The surface this binder covers is a run of short, largely hydrophobic strands and their connecting loops on a bacterial maltose acetyltransferase domain-containing protein. The binder is a 68-residue minibinder. Every structure and every verdict on binding here comes from computation, not measurement.

Target sequence: MDRQSMLHSQKIYFCTDEELAKQQMQCLEILYDYNQTRPSEGEKRGEILQRLLGAVGDNCYLEPPLRANWGRHTYLGDNVYANFNLTLVDDTYIYIGNSVMIGPNVTIATAGHPIEPALCRE

Starting binder: GYNLILIRQQTPEGEKVDLIAVPEDAEPVEIDAVLFVSDVTPEDERSKVVAANSEEEARAKIRELLAQ

Structure prediction before any mutation:
């Protein structure tokens, strides 16, 4: 089982904290580059987006600033537009389909936070 | 158990929140409509979706629905 699978399993939090932090830092470095692109650098911005997210379909555009704790666990279909200040807390997978328009200041957050007590047992 | 997806937007009228609880063995939920919060309809009938004006309110509602 790879470390990404372990991140998505609420039962295995202790064995990879340092490695997960290093991987997450790498994702955050890419995000920083994304947010430093100029409006005139659309090709560069699109290339960085494909490195940042798990998958990006055709004709996607996310207005900076983009916020994310990973990015790598988010998957976009085709023709996805997001306005300013999209926040992705993708501790587990986020799937956004095709022809989706996301308004400003939206947060999409996944977490393995259990609602039932049995899900909290570690 | 359940995986949670929180969708939150700050608007001039305040915060709008959707909280979706999806069984861990269900097909992944796609967000596939024009999104201003409340455009998510999971296909698995066991899933619960609530709308609220705060994360705290949304979590309280979802707990009540899941408890029967």
């Amino acid at each position: 089982m790879d470390r990404q699978s372990m991140l998505h399993s609420q039962k295995i939090y202790f064995c990879t904290d340092e490695e997960l932090a290093k991987q997450q830092m790498q994702c955050l470095e890419i995000l920083y580059d994304y947010n430093q692109t100029r409006p005139s650098e659309g090709e560069k911005r699109g290339e960085i987006l494909q490195r940042l997210l798990g998958a990006v379909g055709d004709n996607c555009y996310l207005e900076p600033p983009l916020r994310a704790n990973w990015g790598r666990h988010t998957y976009l279909g085709d023709n996805v537009y997001a306005n300013f200040n999209l926040t992705l807390v993708d501790d587990t997978y986020i799937y956004i389909g095709n022809s989706v328009m996301i308004g400003p200041n939206v947060t999409i957050a996944t977490a393995g936070h259990p609602i039932e007590p049995a899900l909290c047992r570690e | 158990g359940y995986n949670l997806i929180l969708i939150r937007q700050q608007t001039p009228e305040g915060e709008k929140v959707d909280l979706i609880a999806v069984p861990e063995d269900a097909e992944p939920v796609e967000i596939d409509a024009v999104l201003f919060v409340s455009d998510v309809t999971p296909e698995d009938e066991r899933s619960k979706v609530v709308a609220a004006n705060s994360e705290e309110e949304a979590r309280a509602k979802i707990r009540e629905l899941l408890a029967q």

Initially, the binder's first strand pairs with target T107 and A109, while a binder loop follows the target from Y95 to G103. All mutations are in the binder, and each variant is built from and compared with the running best.

## Variant 1: E30A, V34I, L35I

In the binder loop, E30 grazes target Y95 and G97, V34 grazes M101, and L35 forms backbone hydrogen bonds with M101 and G103. The predicted outcome of E30A, V34I and L35I is a loss of binding. No reliable pose emerges, and the mutations cannot be judged separately.

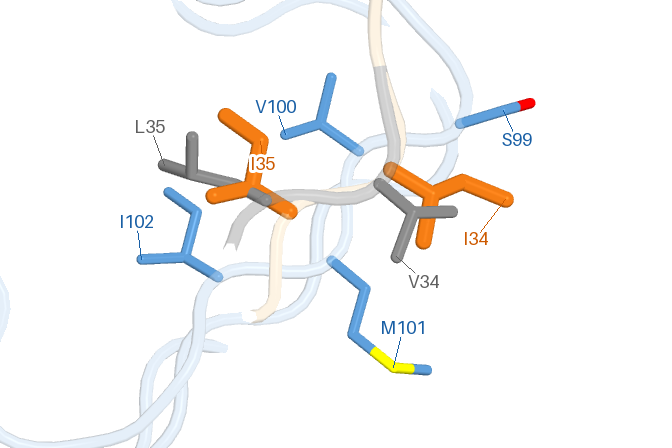
V34I and L35I near target S99 to I102, with old side chains gray, new ones orange and target residues blue. These views use one predicted model apiece and draw its polar contacts as dashes; the text follows the consensus of the predictions, so the two can differ.

## Variant 2: L4R, R59K, L66I

Strand residue L4 and helix residue L66 both rest against target I115; R59, also helical, has no lasting contact. In the model, L4R with R59K and L66I appears to compromise binding severely. The binder's placement becomes uncertain, perhaps partly because arginine brings charge to a hydrophobic contact.

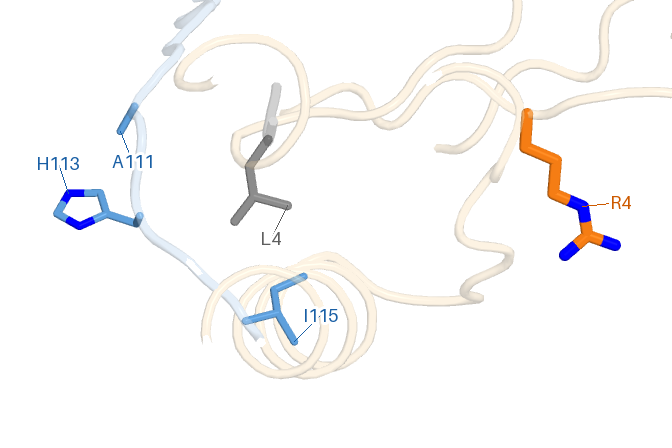
L4R, laid onto the earlier pose, near target A111, H113 and I115.

## Variant 3: Q9M, E24W, V29F

Strand residue Q9 hydrogen-bonds to the backbone of target P104 and lies against V106. Among loop residues, V29 brushes target Y95 and E24 has no steady partner. Applied to the running best, Q9M, E24W and V29F strongly disfavor predicted binding. No dependable complex results. Methionine cannot reproduce glutamine's hydrogen bond, though the new aromatics may also contribute.

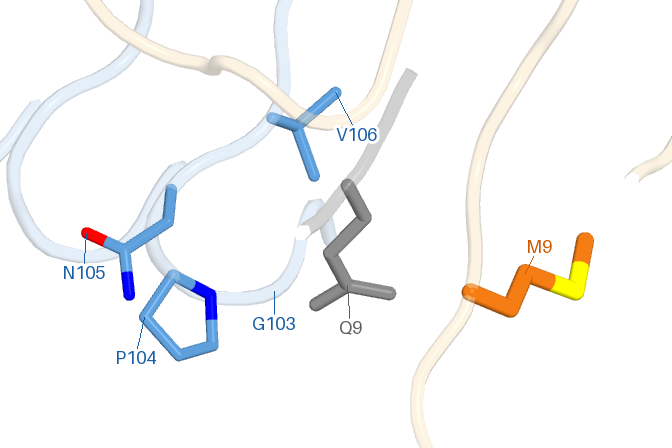
Q9M, laid onto the earlier pose, near target G103 to V106.

## Variant 4: Q10S, E30V, V34N

Strand residue Q10 lightly touches target P104 and N105, while loop residues E30 and V34 skim Y95, G97 and M101. Together, the Q10S, E30V and V34N substitutions greatly enhance predicted affinity.

S10 now pairs its backbone with target N105. N34 hydrogen-bonds to the backbone of target M101 and packs against that residue, and binder L35 gains contact with target I108. V30 remains peripheral. The added hydrogen bonds plausibly secure both strand and loop, though this variant cannot apportion credit. All three mutations are carried forward.

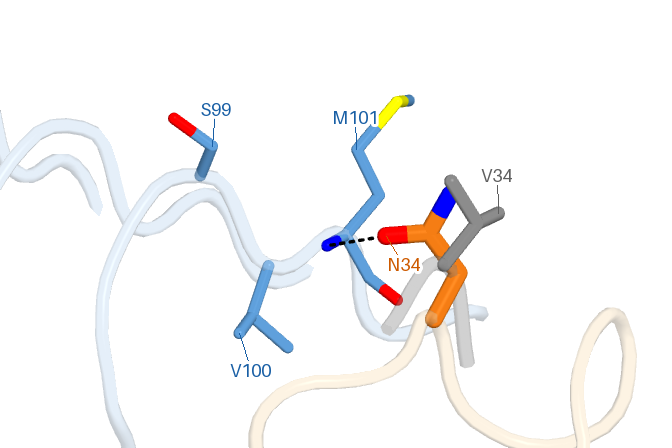
V34N near target S99, V100 and M101.

## Variant 5: L4H

In the new running best, strand residue L4 shares a backbone hydrogen bond with target A111. The computed outcome of L4H is a large loss of binding. The pose becomes unreliable. Since histidine offers the same backbone groups, leucine's aliphatic side chain probably helps seat the strand.

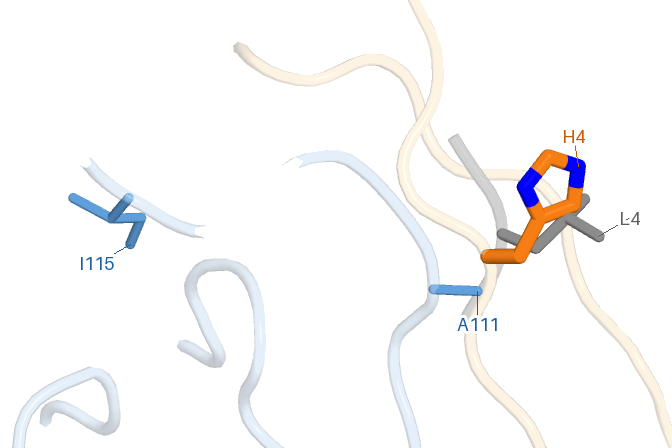
L4H near target A111 and I115.

## Variant 6: L6V, I7L, L66R

On the strand, L6 pairs with the backbone of target A109 and I7 packs against I108; helix residue L66 now lacks a steady contact. As modelled, L6V with I7L and L66R appears to compromise binding badly. The binder finds no well-defined position. The strand may need exact side-chain shapes, or arginine may unsettle the helix.

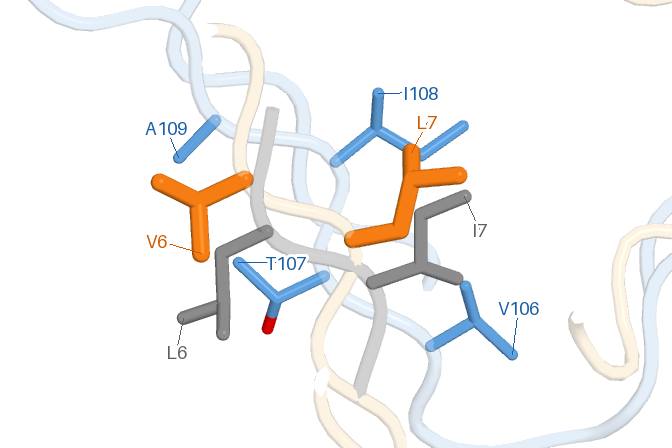
L6V and I7L near target V106 to A109.

## Variant 7: S10D, N34A, Q68R

Binder S10 and N34 bond to the backbones of target N105 and M101, while terminal Q68 has no lasting contact. Applied to the running best, S10D, N34A and Q68R disfavor predicted binding.

D10 keeps the backbone bond, but A34 lets go of the target. Binder I31 and L35 lose their packing against target I96 and I108, respectively, although binder L6 and V30 gain packing against A109 and Y95. A loop loosened by the missing asparagine is a plausible cause.

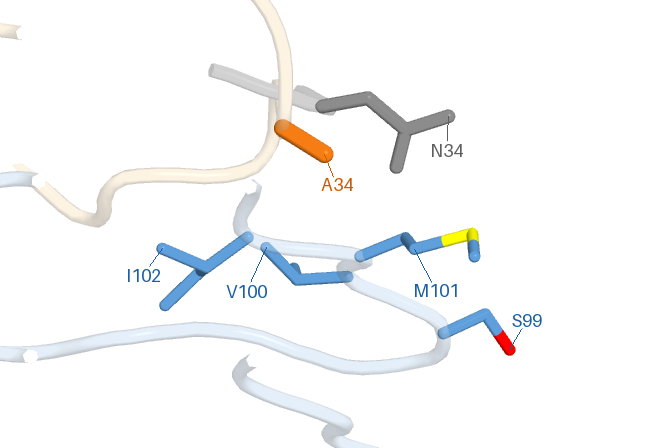
N34A near target S99 to I102.

## Variant 8: R63Q

Helix residue R63 lay against target I115 at the start but has no steady contact in the running best. The R63Q substitution enhances predicted affinity. Q63 makes no steady contact either, so the interface does not explain the gain; an effect of removing positive charge is possible. R63Q is carried forward.

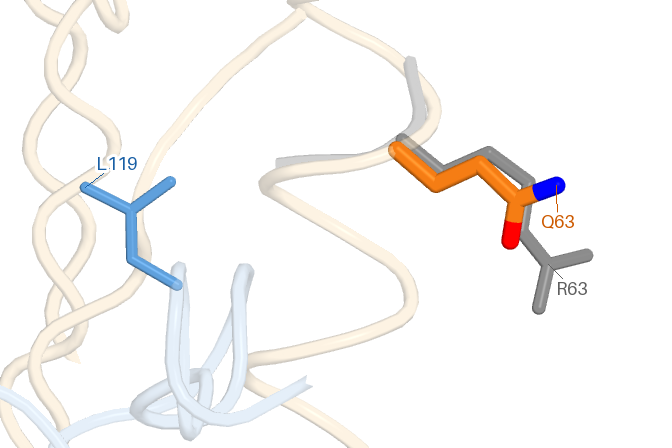
R63Q near target L119.

## Variant 9: I5V

Strand residue I5 grazes target I108, A109 and T110. The expected outcome of I5V is a large loss of binding. V5 packs against target T110, so contacts give no clear reason. The deleted methylene may support packing around the strand.

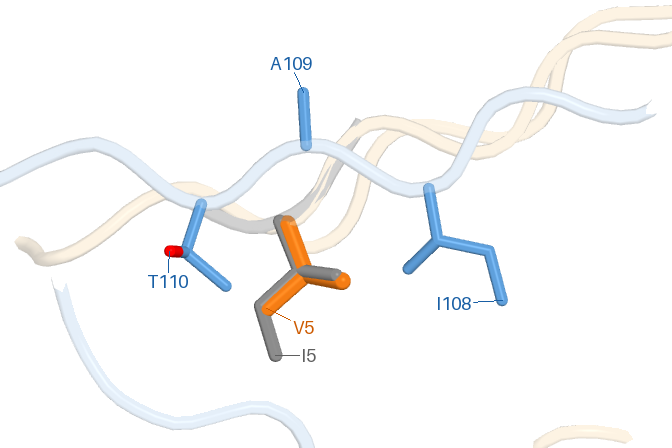
I5V near target I108, A109 and T110.

## Variant 10: I62L

Helix residue I62 has no persistent target contact. By prediction, I62L appears to compromise binding severely. L62 likewise has none, which suggests that side-chain shape here matters to the binder's own fold.

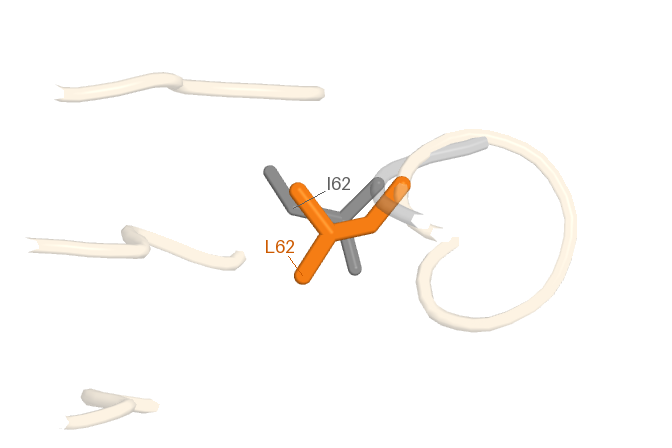
I62L, with no target residue close enough to draw.

## Variant 11: E24D, D32T, A33M

Loop residue E24 now hydrogen-bonds to and packs against target H113, while D32 and A33 brush V100. Applied to the running best, E24D, D32T and A33M strongly disfavor modelled binding.

D24 loses target H113, and T32 stays marginal. M33 and L35 gain packing against target I102 and M101, but N34 releases M101 and L35 leaves I108. Aspartate may be too short to reach, and methionine may displace the loop.

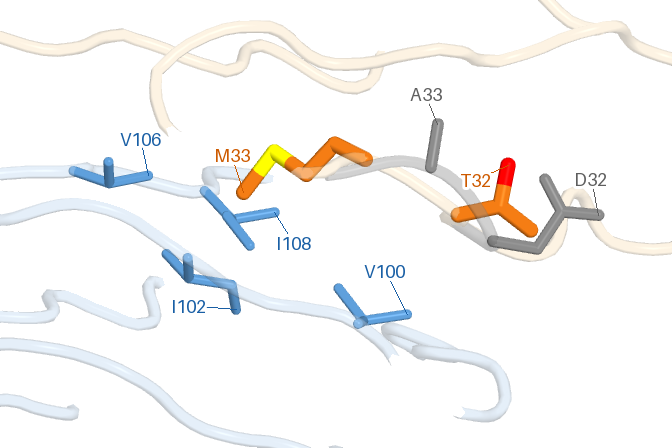
A33M and D32T near target V100, I102, V106 and I108.

## Variant 12: L4K, I31A, D32E

Strand residue L4 bonds to and rests against target A111. Loop residue I31 pairs with the backbones of target Y95 and G97 and packs against I96 and I108, while D32 skims V100. The L4K, I31A and D32E substitutions sharply reduce predicted affinity. No trustworthy pose remains, plausibly because strand and loop each give up a hydrophobic anchor.

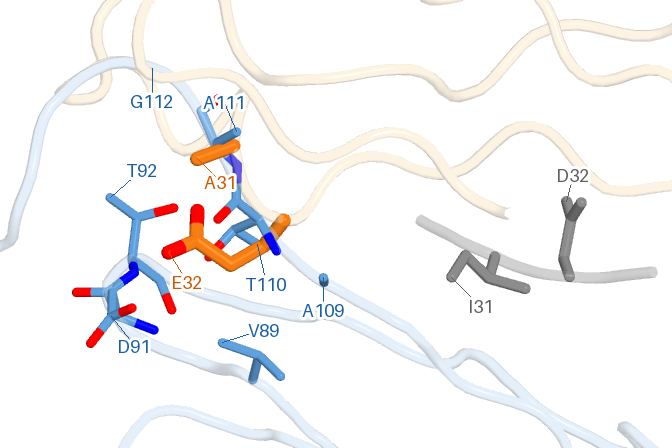
I31A and D32E, laid onto the earlier pose, with target V89, D91, T92 and A109 to G112.

## Variant 13: N3F, V30A, N34F

Strand residue N3 grazes target A111 to H113, loop residue V30 grazes Y95 to G97, and N34 bonds to M101. The predicted outcome of N3F, V30A and N34F is a large loss of binding. The arrangement of the complex is uncertain. F34 cannot supply a side-chain hydrogen bond, which may be part of the cause.

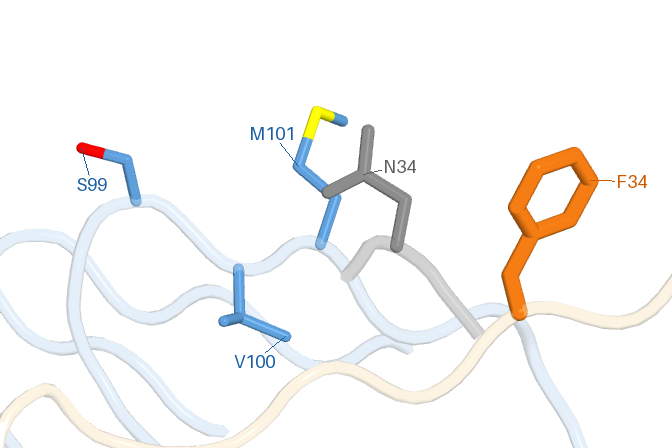
N34F, laid onto the earlier pose, near target S99, V100 and M101.

## Variant 14: F36W

Loop residue F36 has no steady target partner. In the computation, F36W appears to compromise binding heavily. W36 brushes target G103, and binder L35 even gains a backbone bond to that glycine. These contacts do not explain the loss; the larger ring may fit the binder poorly.

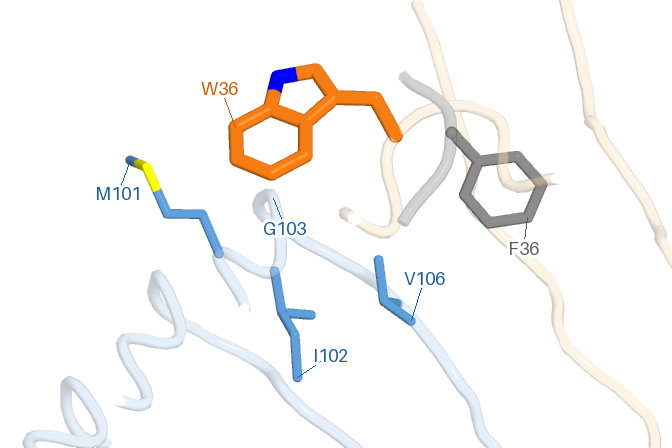
F36W near target M101, I102, G103 and V106.

## Variant 15: I5R, V29F, F36L

Binder I5 lightly touches target I108 to T110, V29 skims Y95, and F36 makes no lasting contact. Applied to the running best, I5R, V29F and F36L strongly disfavor predicted binding.

R5 bonds to the backbone of target Y93 and packs against T110, L36 meets G103, and F29 remains marginal. Positions 5 and 36 each proved sensitive alone, so disturbed internal packing may outweigh these new contacts.

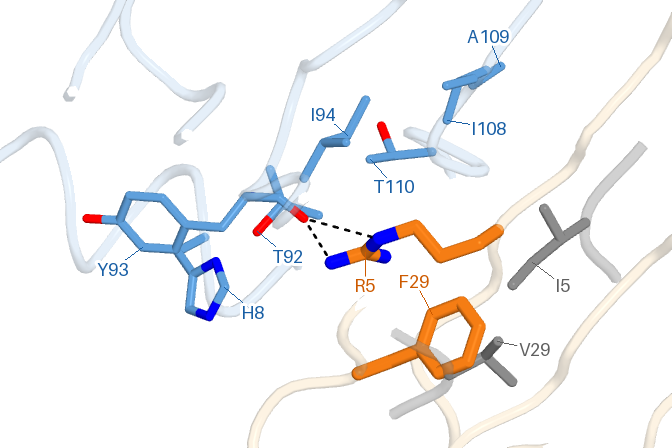
I5R and V29F with target H8, T92 to I94 and I108 to T110.

## Variant 16: L35M

Loop residue L35 pairs with the backbone of target M101 and nestles against I102 and I108. The L35M substitution greatly reduces computed affinity. M35 keeps that packing and adds target V100, but both it and N34 lose their hydrogen bonds to M101. The longer side chain probably shifts the loop out of alignment.

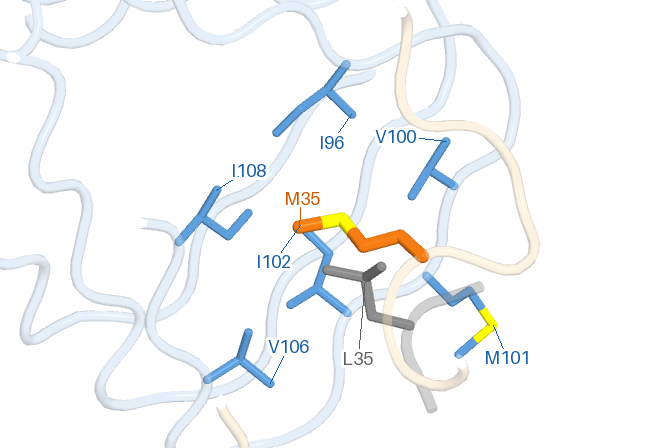
L35M near target I96, V100 to I102, V106 and I108.

## Variant 17: N34V

Loop residue N34 lies against target M101 and bonds to its backbone; N34V restores the starting residue. The predicted outcome is a large loss of binding.

V34 only grazes target M101 and I102, and binder L35 loses its bond to M101 and its packing against I102 and I108. This reversal isolates position 34, and suggests that asparagine's amide holds the loop where the neighboring leucine can engage.

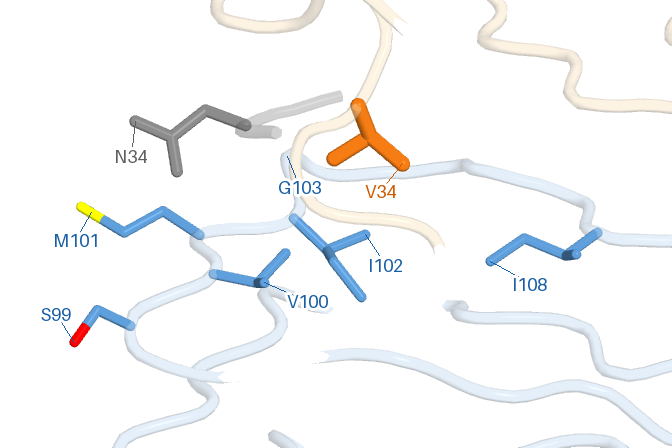
N34V near target S99 to G103 and I108.

## What the target asks of a binder

The best design overall is variant 8, which carries Q10S, E30V, V34N and R63Q. Its interface is modelled with confidence, and it is predicted to bind far better than the start.

Final binder: GYNLILIRQSTPEGEKVDLIAVPEDAEPVVIDANLFVSDVTPEDERSKVVAANSEEEARAKIQELLAQ

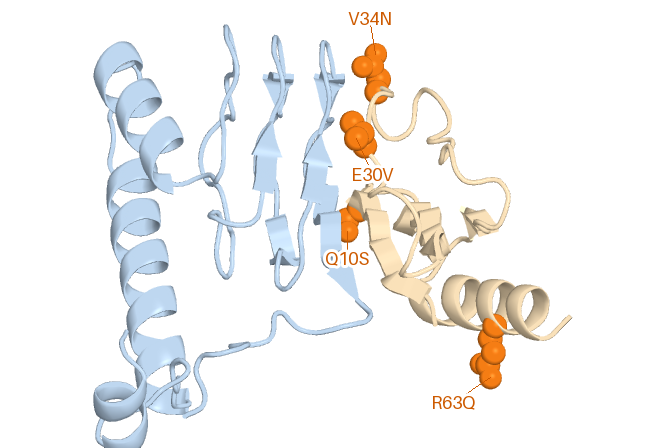
The final complex, with the target pale blue, the binder pale orange and side chains that differ from the start as orange spheres.

The predictions favor backbone pairing supported by closely fitted aliphatic side chains. Binder strand positions 4, 6, 8 and 10 pair with target A111, A109, T107 and N105, with leucine preferred at 4 and isoleucine at 5. In the loop, asparagine at 34 bonds to target M101, and leucine at 35 fits against I102 and I108. The favored design also keeps hydrophobic I7 and I31 against target I108, and polar Q9 and E24 within reach of target P104 and H113, although these were mutated only in combination.

Away from direct contact, the predictions prefer binder F36, I62 and Q63. They argue against polar or charged residues at position 4, against assuming that similar hydrophobic residues are interchangeable, and against extra loop packing that costs the hydrogen bonds to target M101.